User: The target is an MGMT family protein from Actinomycetota: MSRSTTLEQILTIVESIPAGRVTTYGSIADHVEGASARSVGHTLRTDGHEAPWWRVVNASGRPAPGVEQAARRHFSAEHTPLVEHGDGTYSVDLGAAMWQVSEGGGVDLGNRERIAATP
The starting binder is a nanobody: QVQLQESGGGLVQPGGSLRLSCAASGSLSSSNIMGWYRQTPGNQRELVATILSIGLLVYADSLKGRFTISRENAENTVYLQMNSLKPEDTAIYYCKYSALESRSRFQDYWGQGTQVTVSS

Folding the sequences together gives this model.
């Protein structure tokens, strides 16, 4: 079994984001060696069509340019907290909706469980 | 193409512990999500915990602290350690394996379920 690619790792993280929660391009990049916020965005644009791509936003809580209306439909269906702005735009309320990527709980070193992520 | 073998369920008294196991075999992907869901009659399956092949974890908010998910590197096996069990934890526990099958599309596989009953 070969090592998973950066693309596969990015898509696997995105697939795991719970409905109603979001994370940022940078947060994903921090957990994938060789990835950057820019490359995460590129991956989602080119290969993320069937993934929950709307659950990944920038550091200000905004979806990628050009998909704001599509993302809003998903956020409404998932009850994702939004902040409405006076200019008619919106952002995700990161304080309420940010998903904290957990690096595995309880590491059980010295036996078959020791490589769990949080741990 | 993926088979899941669950074990470790059973009857336990309140306050007790159980450890569930799920071993995956078949055509496995190096990039996968494994974990546990549970279901009571008349309700939808609810997330308990998942662990990604890259080692990241997701827990249901209400269950964090009593349940711990882990995985064994070499065996494609995940474990759910359930401590301080309560009658409300009584459910069928299902193992789930998800892997990227094609460009951005994940394929899900489910185990047959193992009953956990917490009763005095």
Where do they meet?

Model: Mainly along a target helix spanning Glu8 to Ser16, which all three binder CDRs touch. CDR2 also reaches the loop around target Trp99, and CDR3 reaches Asp47 and Glu50. Numbering is sequential, with no antibody scheme. All structures and binding effects here are computed predictions, not measurements.

User: Does Leu28→Ile + Val58→Ile weaken or strengthen the association?

Model: It is predicted to do neither, so the starting design stays the baseline. In CDR1, residue 28 only grazed target Met1 and now has no steady partner. In CDR2, Ile58 keeps target Trp99 but loses Pro18.

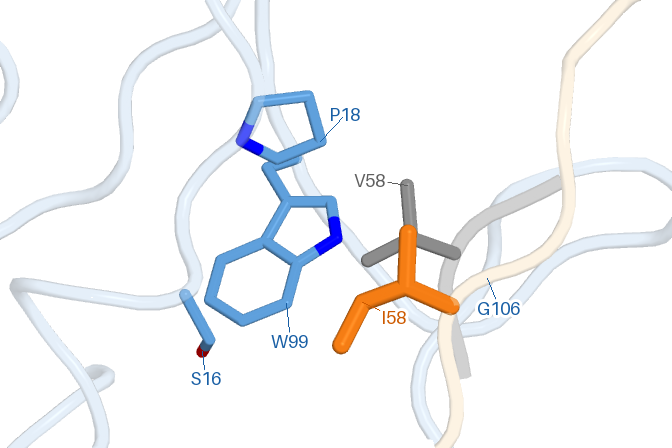
Val58→Ile near target Pro18 and Trp99, with the old side chain gray, the new one orange and target residues blue. These views use one predicted model apiece and draw its polar contacts as dashes; the text goes by what most predictions agree on, which may be fewer bonds.

User: Does Ser30→Gly raise, lower or preserve binding?

Model: It preserves predicted binding. This CDR1 serine rests on target Met1 and hydrogen-bonds to the Ser2 and Ser4 backbone. Glycine gives all that up, suggesting the target's N-terminus offers little grip.

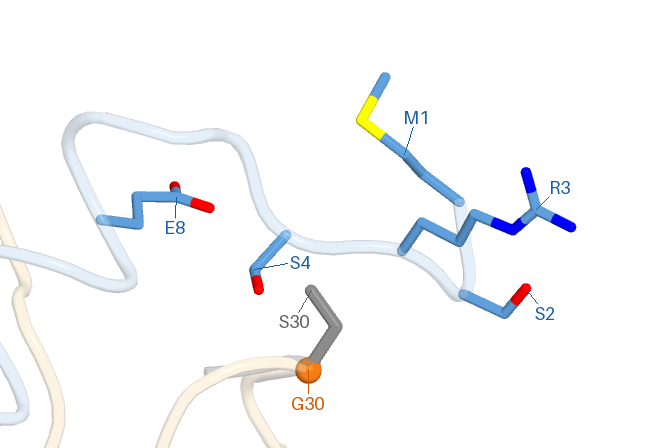
Ser30→Gly beside target Met1, Ser2 and Ser4.

User: Does Ser31→Thr + Phe106→Tyr improve on the baseline?

Model: No, predicted binding declines. Residue 31 moves its hydrogen bond from target Thr12 to Glu8. In CDR3, Phe106 lies across target Leu11, Thr12 and Glu15, whereas tyrosine hydrogen-bonds to Thr12 and leaves Leu11. Losing that nonpolar contact may hurt, though either change could be responsible.

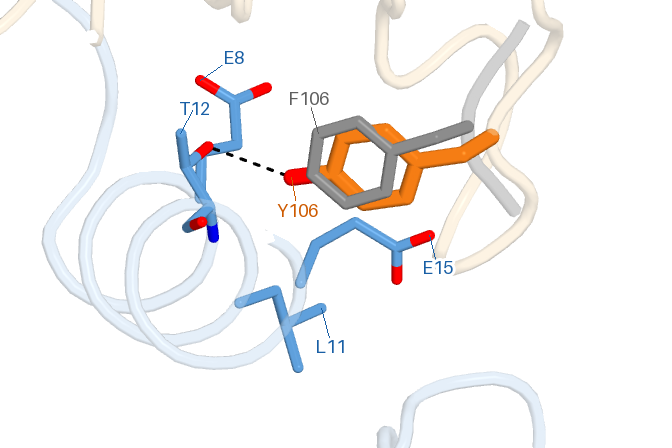
Phe106→Tyr beside target Leu11, Thr12 and Glu15.

User: Does Ile33→Asp bind less well than the baseline?

Model: Yes, far less well in the predictions. Ile33, in CDR1, sits against target Thr12, Glu15 and Ser16, and the mutant has no reliable pose. Aspartate probably sacrifices packing while bringing negative charge near Glu15.

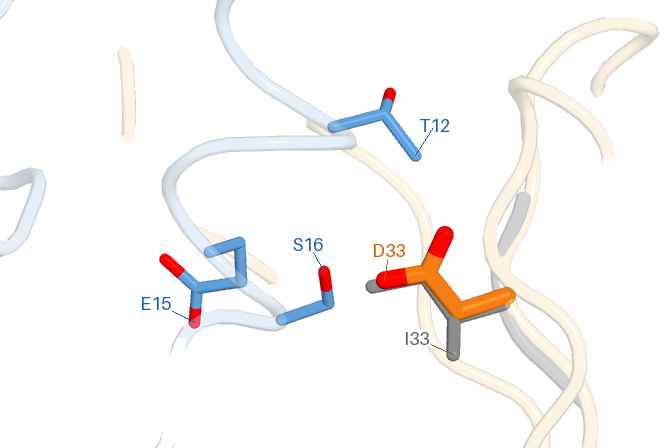
Ile33→Asp laid onto the baseline pose, near target Thr12, Glu15 and Ser16.

User: Is Phe106→Ile positive, negative or null for affinity?

Model: Negative, as predicted affinity goes. Isoleucine keeps only target Glu15, and binder Leu52 loses target Ser16 as the pose shifts. A smaller, branched side chain apparently cannot span the helix as the ring does.

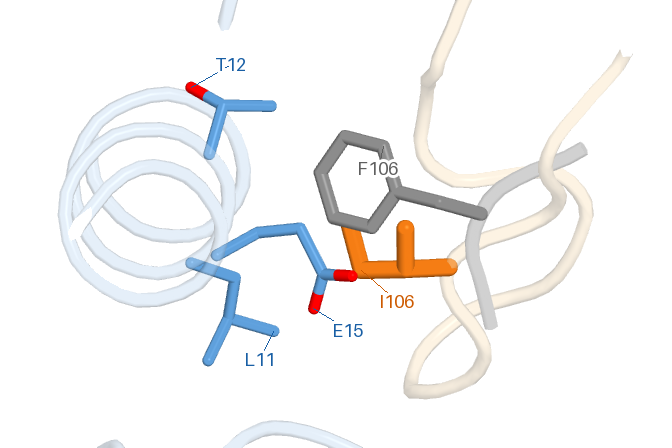
Phe106→Ile beside target Leu11, Thr12 and Glu15.

User: Will Ile33→Val + Ile54→Thr let the binder engage more strongly?

Model: No, it is expected to engage less strongly. Both isoleucines lean on the target helix, with Ile54 of CDR2 covering Gln9 and Ile13. Both replacements remove nonpolar surface, a plausible cause, but the mutant's placement is uncertain and the blame cannot be divided.

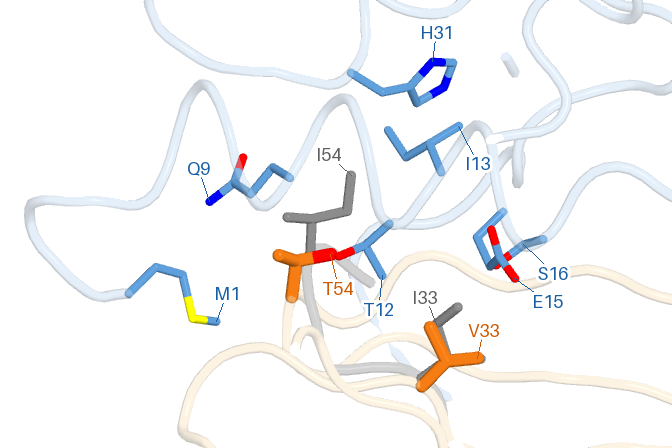
Ile33→Val + Ile54→Thr near target Gln9, Thr12, Ile13 and Glu15.

User: Does Arg103→Glu weaken or strengthen the association?

Model: Neither, by prediction. CDR3 loses its salt bridge to target Asp47, and the glutamate only brushes Glu50. Binder Ser31 and Leu100 pick up target Glu8 and Arg3, so the bridge seems dispensable or compensated.

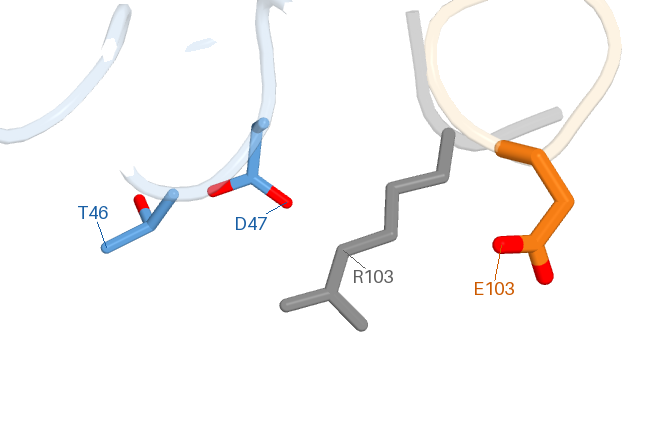
Arg103→Glu near target Thr46 and Asp47.

User: Does Ile33→Arg + Arg103→Lys raise, lower or preserve binding?

Model: It sharply lowers predicted binding, and no dependable pose emerges. Since position 103 tolerates even charge reversal, Arg33 is the likelier cause. With both charges faring badly at 33, compact nonpolar packing probably matters more than pairing with target Glu15.

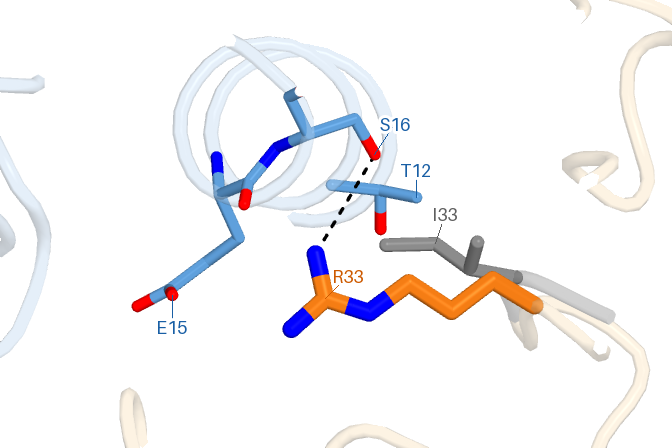
Ile33→Arg near target Thr12, Glu15 and Ser16.

User: Does Asn32→Asp improve binding?

Model: No, predicted binding is on a par. Both side chains merely skim target Thr12 from CDR1, so the new charge likely has little to interact with.

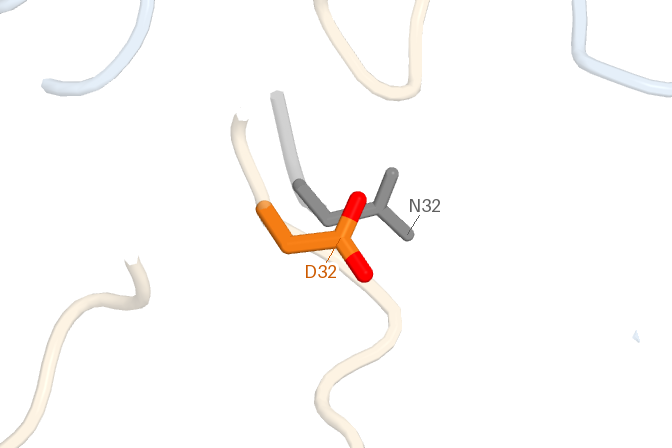
Asn32→Asp, with no target residue close enough to draw.

User: Does Ser104→Thr + Phe106→Trp bind less well?

Model: No, about as well in the model, so the baseline stands. Tryptophan keeps target Thr12 and Glu15 but leaves Leu11. Thr104 trades serine's hydrogen bond to the target Asp47 backbone for packing against Asp47 and Leu11, perhaps covering what the ring vacates.

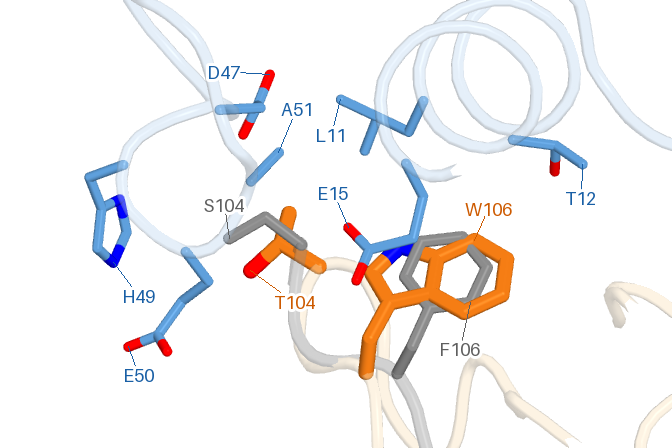
Ser104→Thr + Phe106→Trp near target Leu11, Thr12, Glu15 and Asp47.

User: How does Ile51→Arg rate for affinity?

Model: Positive in the predictions, and it becomes the baseline. Neither side chain at this CDR2 position touches the target steadily. The pose shifts, but the contacts do not explain the gain.

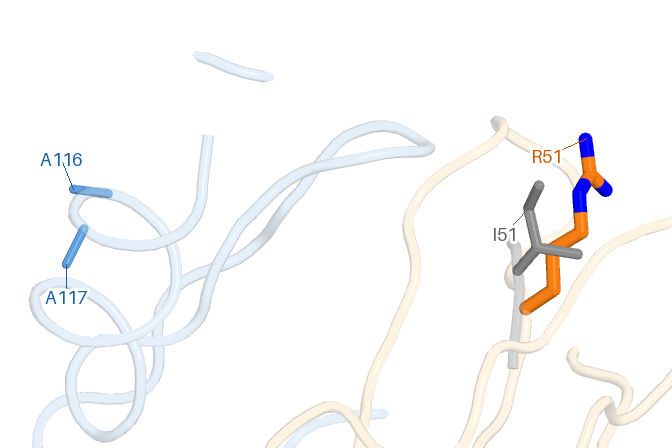
Ile51→Arg near target Ala116 and Ala117.

User: Will Asn32→Leu + Leu56→Ser engage more strongly?

Model: No, far less strongly by prediction, with no trustworthy pose. Asn32 is peripheral, whereas Leu56 of CDR2 nestles among target Ile13, His31, Val101 and Glu103. Serine would leave that partly hydrophobic niche underfilled, though Leu32 may also contribute.

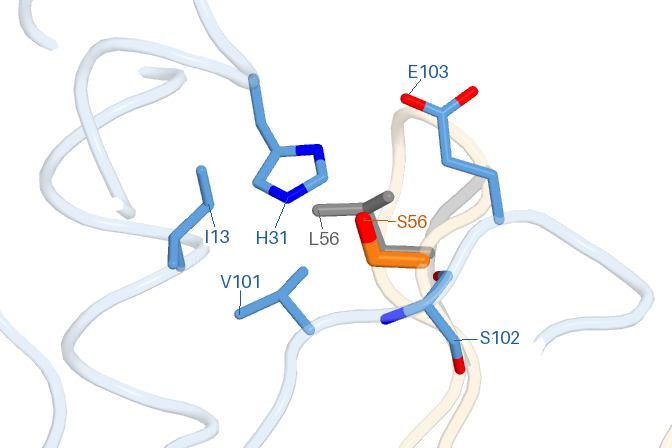
Leu56→Ser laid onto the baseline pose, near target Ile13, His31, Val101 and Glu103.

User: Does Leu57→Thr weaken or strengthen the association?

Model: It is predicted to weaken it. This CDR2 residue keeps its backbone hydrogen bond to the target Ser102 backbone but stops packing on Gly104. New contacts from binder Ser31 to target Glu8 and binder Arg105 to target Glu50 do not appear to compensate.

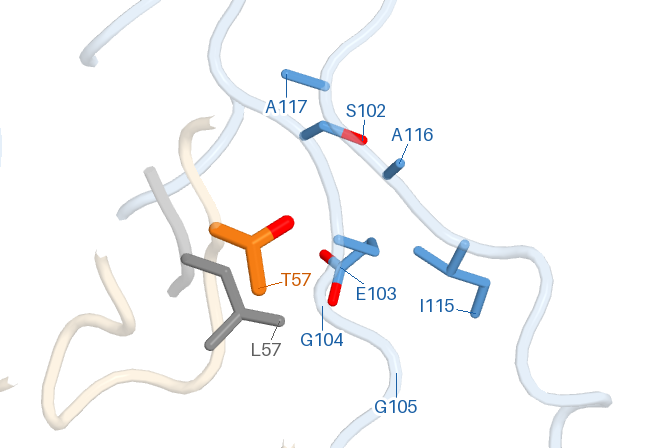
Leu57→Thr beside target Ser102 and Gly104.

User: Does Ser53→Tyr + Val58→Tyr raise, lower or preserve binding?

Model: It lowers predicted binding greatly. The binder docks differently: residue 58 abandons target Trp99 for Leu7 and Glu8, and residue 53 grazes Glu15 instead of Thr12. Two bulky rings in CDR2 may not fit the earlier arrangement.

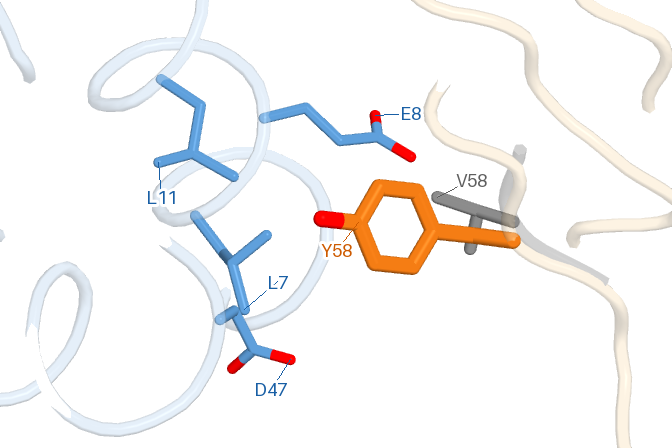
Val58→Tyr near target Leu7 and Glu8, with the old binder laid onto the new pose.

User: Does Leu52→Asn + Leu57→Tyr improve binding?

Model: Yes, predicted binding improves, and both changes join the baseline. Leu52 packed on target Thr12, Ile13 and Ser16; asparagine keeps Thr12 and hydrogen-bonds to Ser16, a natural partner for its amide. Tyr57 lies over target Gly104 and Gly105, without the Ser102 bond. Binder Ile54 gains target Thr12 as Ile33 loses it, and binder Leu56 leaves target His31. Neither change can be credited alone.

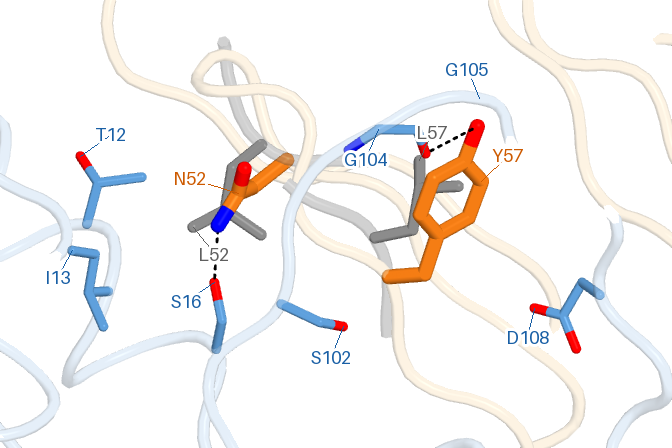
Leu52→Asn + Leu57→Tyr near target Thr12, Ser16, Gly104 and Gly105.

User: Does Tyr57→Ser + Val58→Ser bind less well than that baseline?

Model: No, it is predicted to bind better and becomes the baseline. Ser57 gives up the target glycines but restores the Ser102 backbone bond. Ser58 loses target Pro18 yet adds a hydrogen bond to Trp99, and binder Leu56 regains target His31. Thr57 made the same backbone bond and fared worse, so Ser58 or the changed surroundings may matter more.

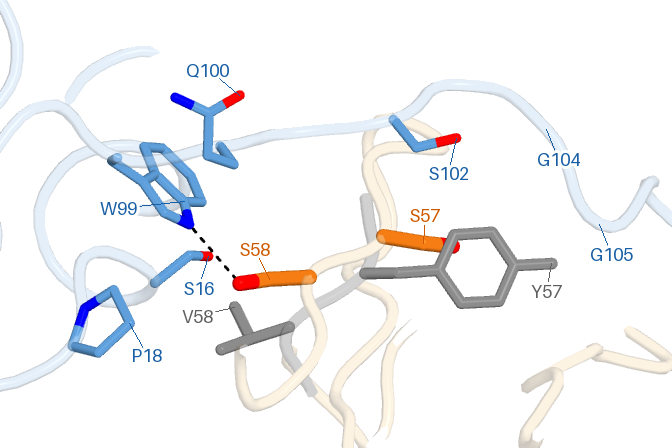
Tyr57→Ser + Val58→Ser near target Trp99, Ser102 and Gly104.

User: How does Asn32→Ile + Leu100→Tyr rate for affinity?

Model: Strongly negative, the predictions say. Residue 32 still skims target Thr12, residue 100 in CDR3 still rests on target Glu8, and binder Leu56 even gains target Trp99. The contacts leave the drop unexplained.

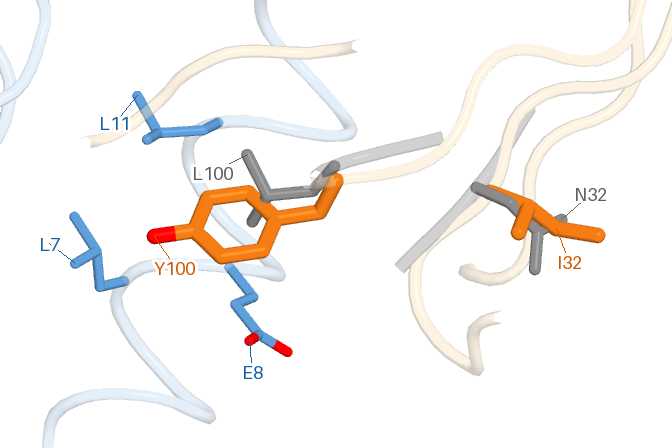
Asn32→Ile + Leu100→Tyr near target Leu7, Glu8 and Leu11.

User: Which design is best overall?

Model: The one carrying Ile51→Arg + Leu52→Asn + Leu57→Ser + Val58→Ser, all in CDR2. It is predicted to bind far better than the start, with a confidently modelled interface in which Arg51 hydrogen-bonds to the target Gly104 backbone.
Its sequence is: QVQLQESGGGLVQPGGSLRLSCAASGSLSSSNIMGWYRQTPGNQRELVATRNSIGLSSYADSLKGRFTISRENAENTVYLQMNSLKPEDTAIYYCKYSALESRSRFQDYWGQGTQVTVSS

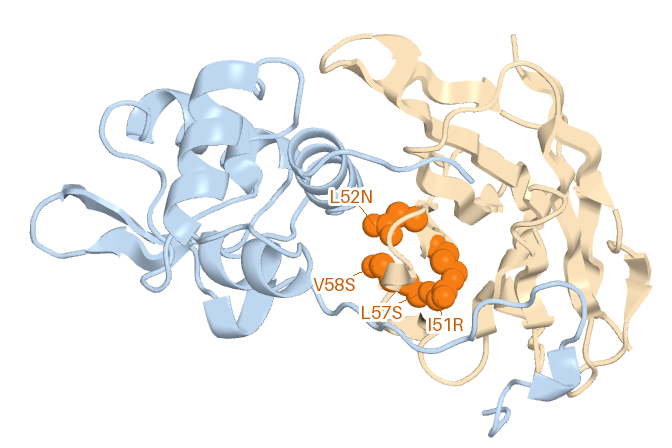
The final complex, with the target pale blue, the binder pale orange and the changed side chains as orange spheres.

User: What does this target want from a binder?

Model: The predictions favor nonpolar side chains along the target helix: binder Ile33 on Glu15 and Ser16, Ile54 and Leu56 around Ile13, and Phe106 across Leu11, Thr12 and Glu15. Beside these they favor hydrogen bonds, from binder Asn52 to target Ser16, Ser58 to Trp99, and Arg51 and the Ser57 backbone to the Ser102–Gly104 loop. Binder Asp61 and Arg105 form salt bridges with target Arg21 and Glu50, though their value is untested, while binder positions 30 and 103 look tolerant.

They disfavor charge at binder position 33, isoleucine at 106 and threonine at 57. On evidence from paired changes only, they also argue against shrinking 54 or 56, tyrosine at 53, 58 or 100, and hydrophobic residues at 32.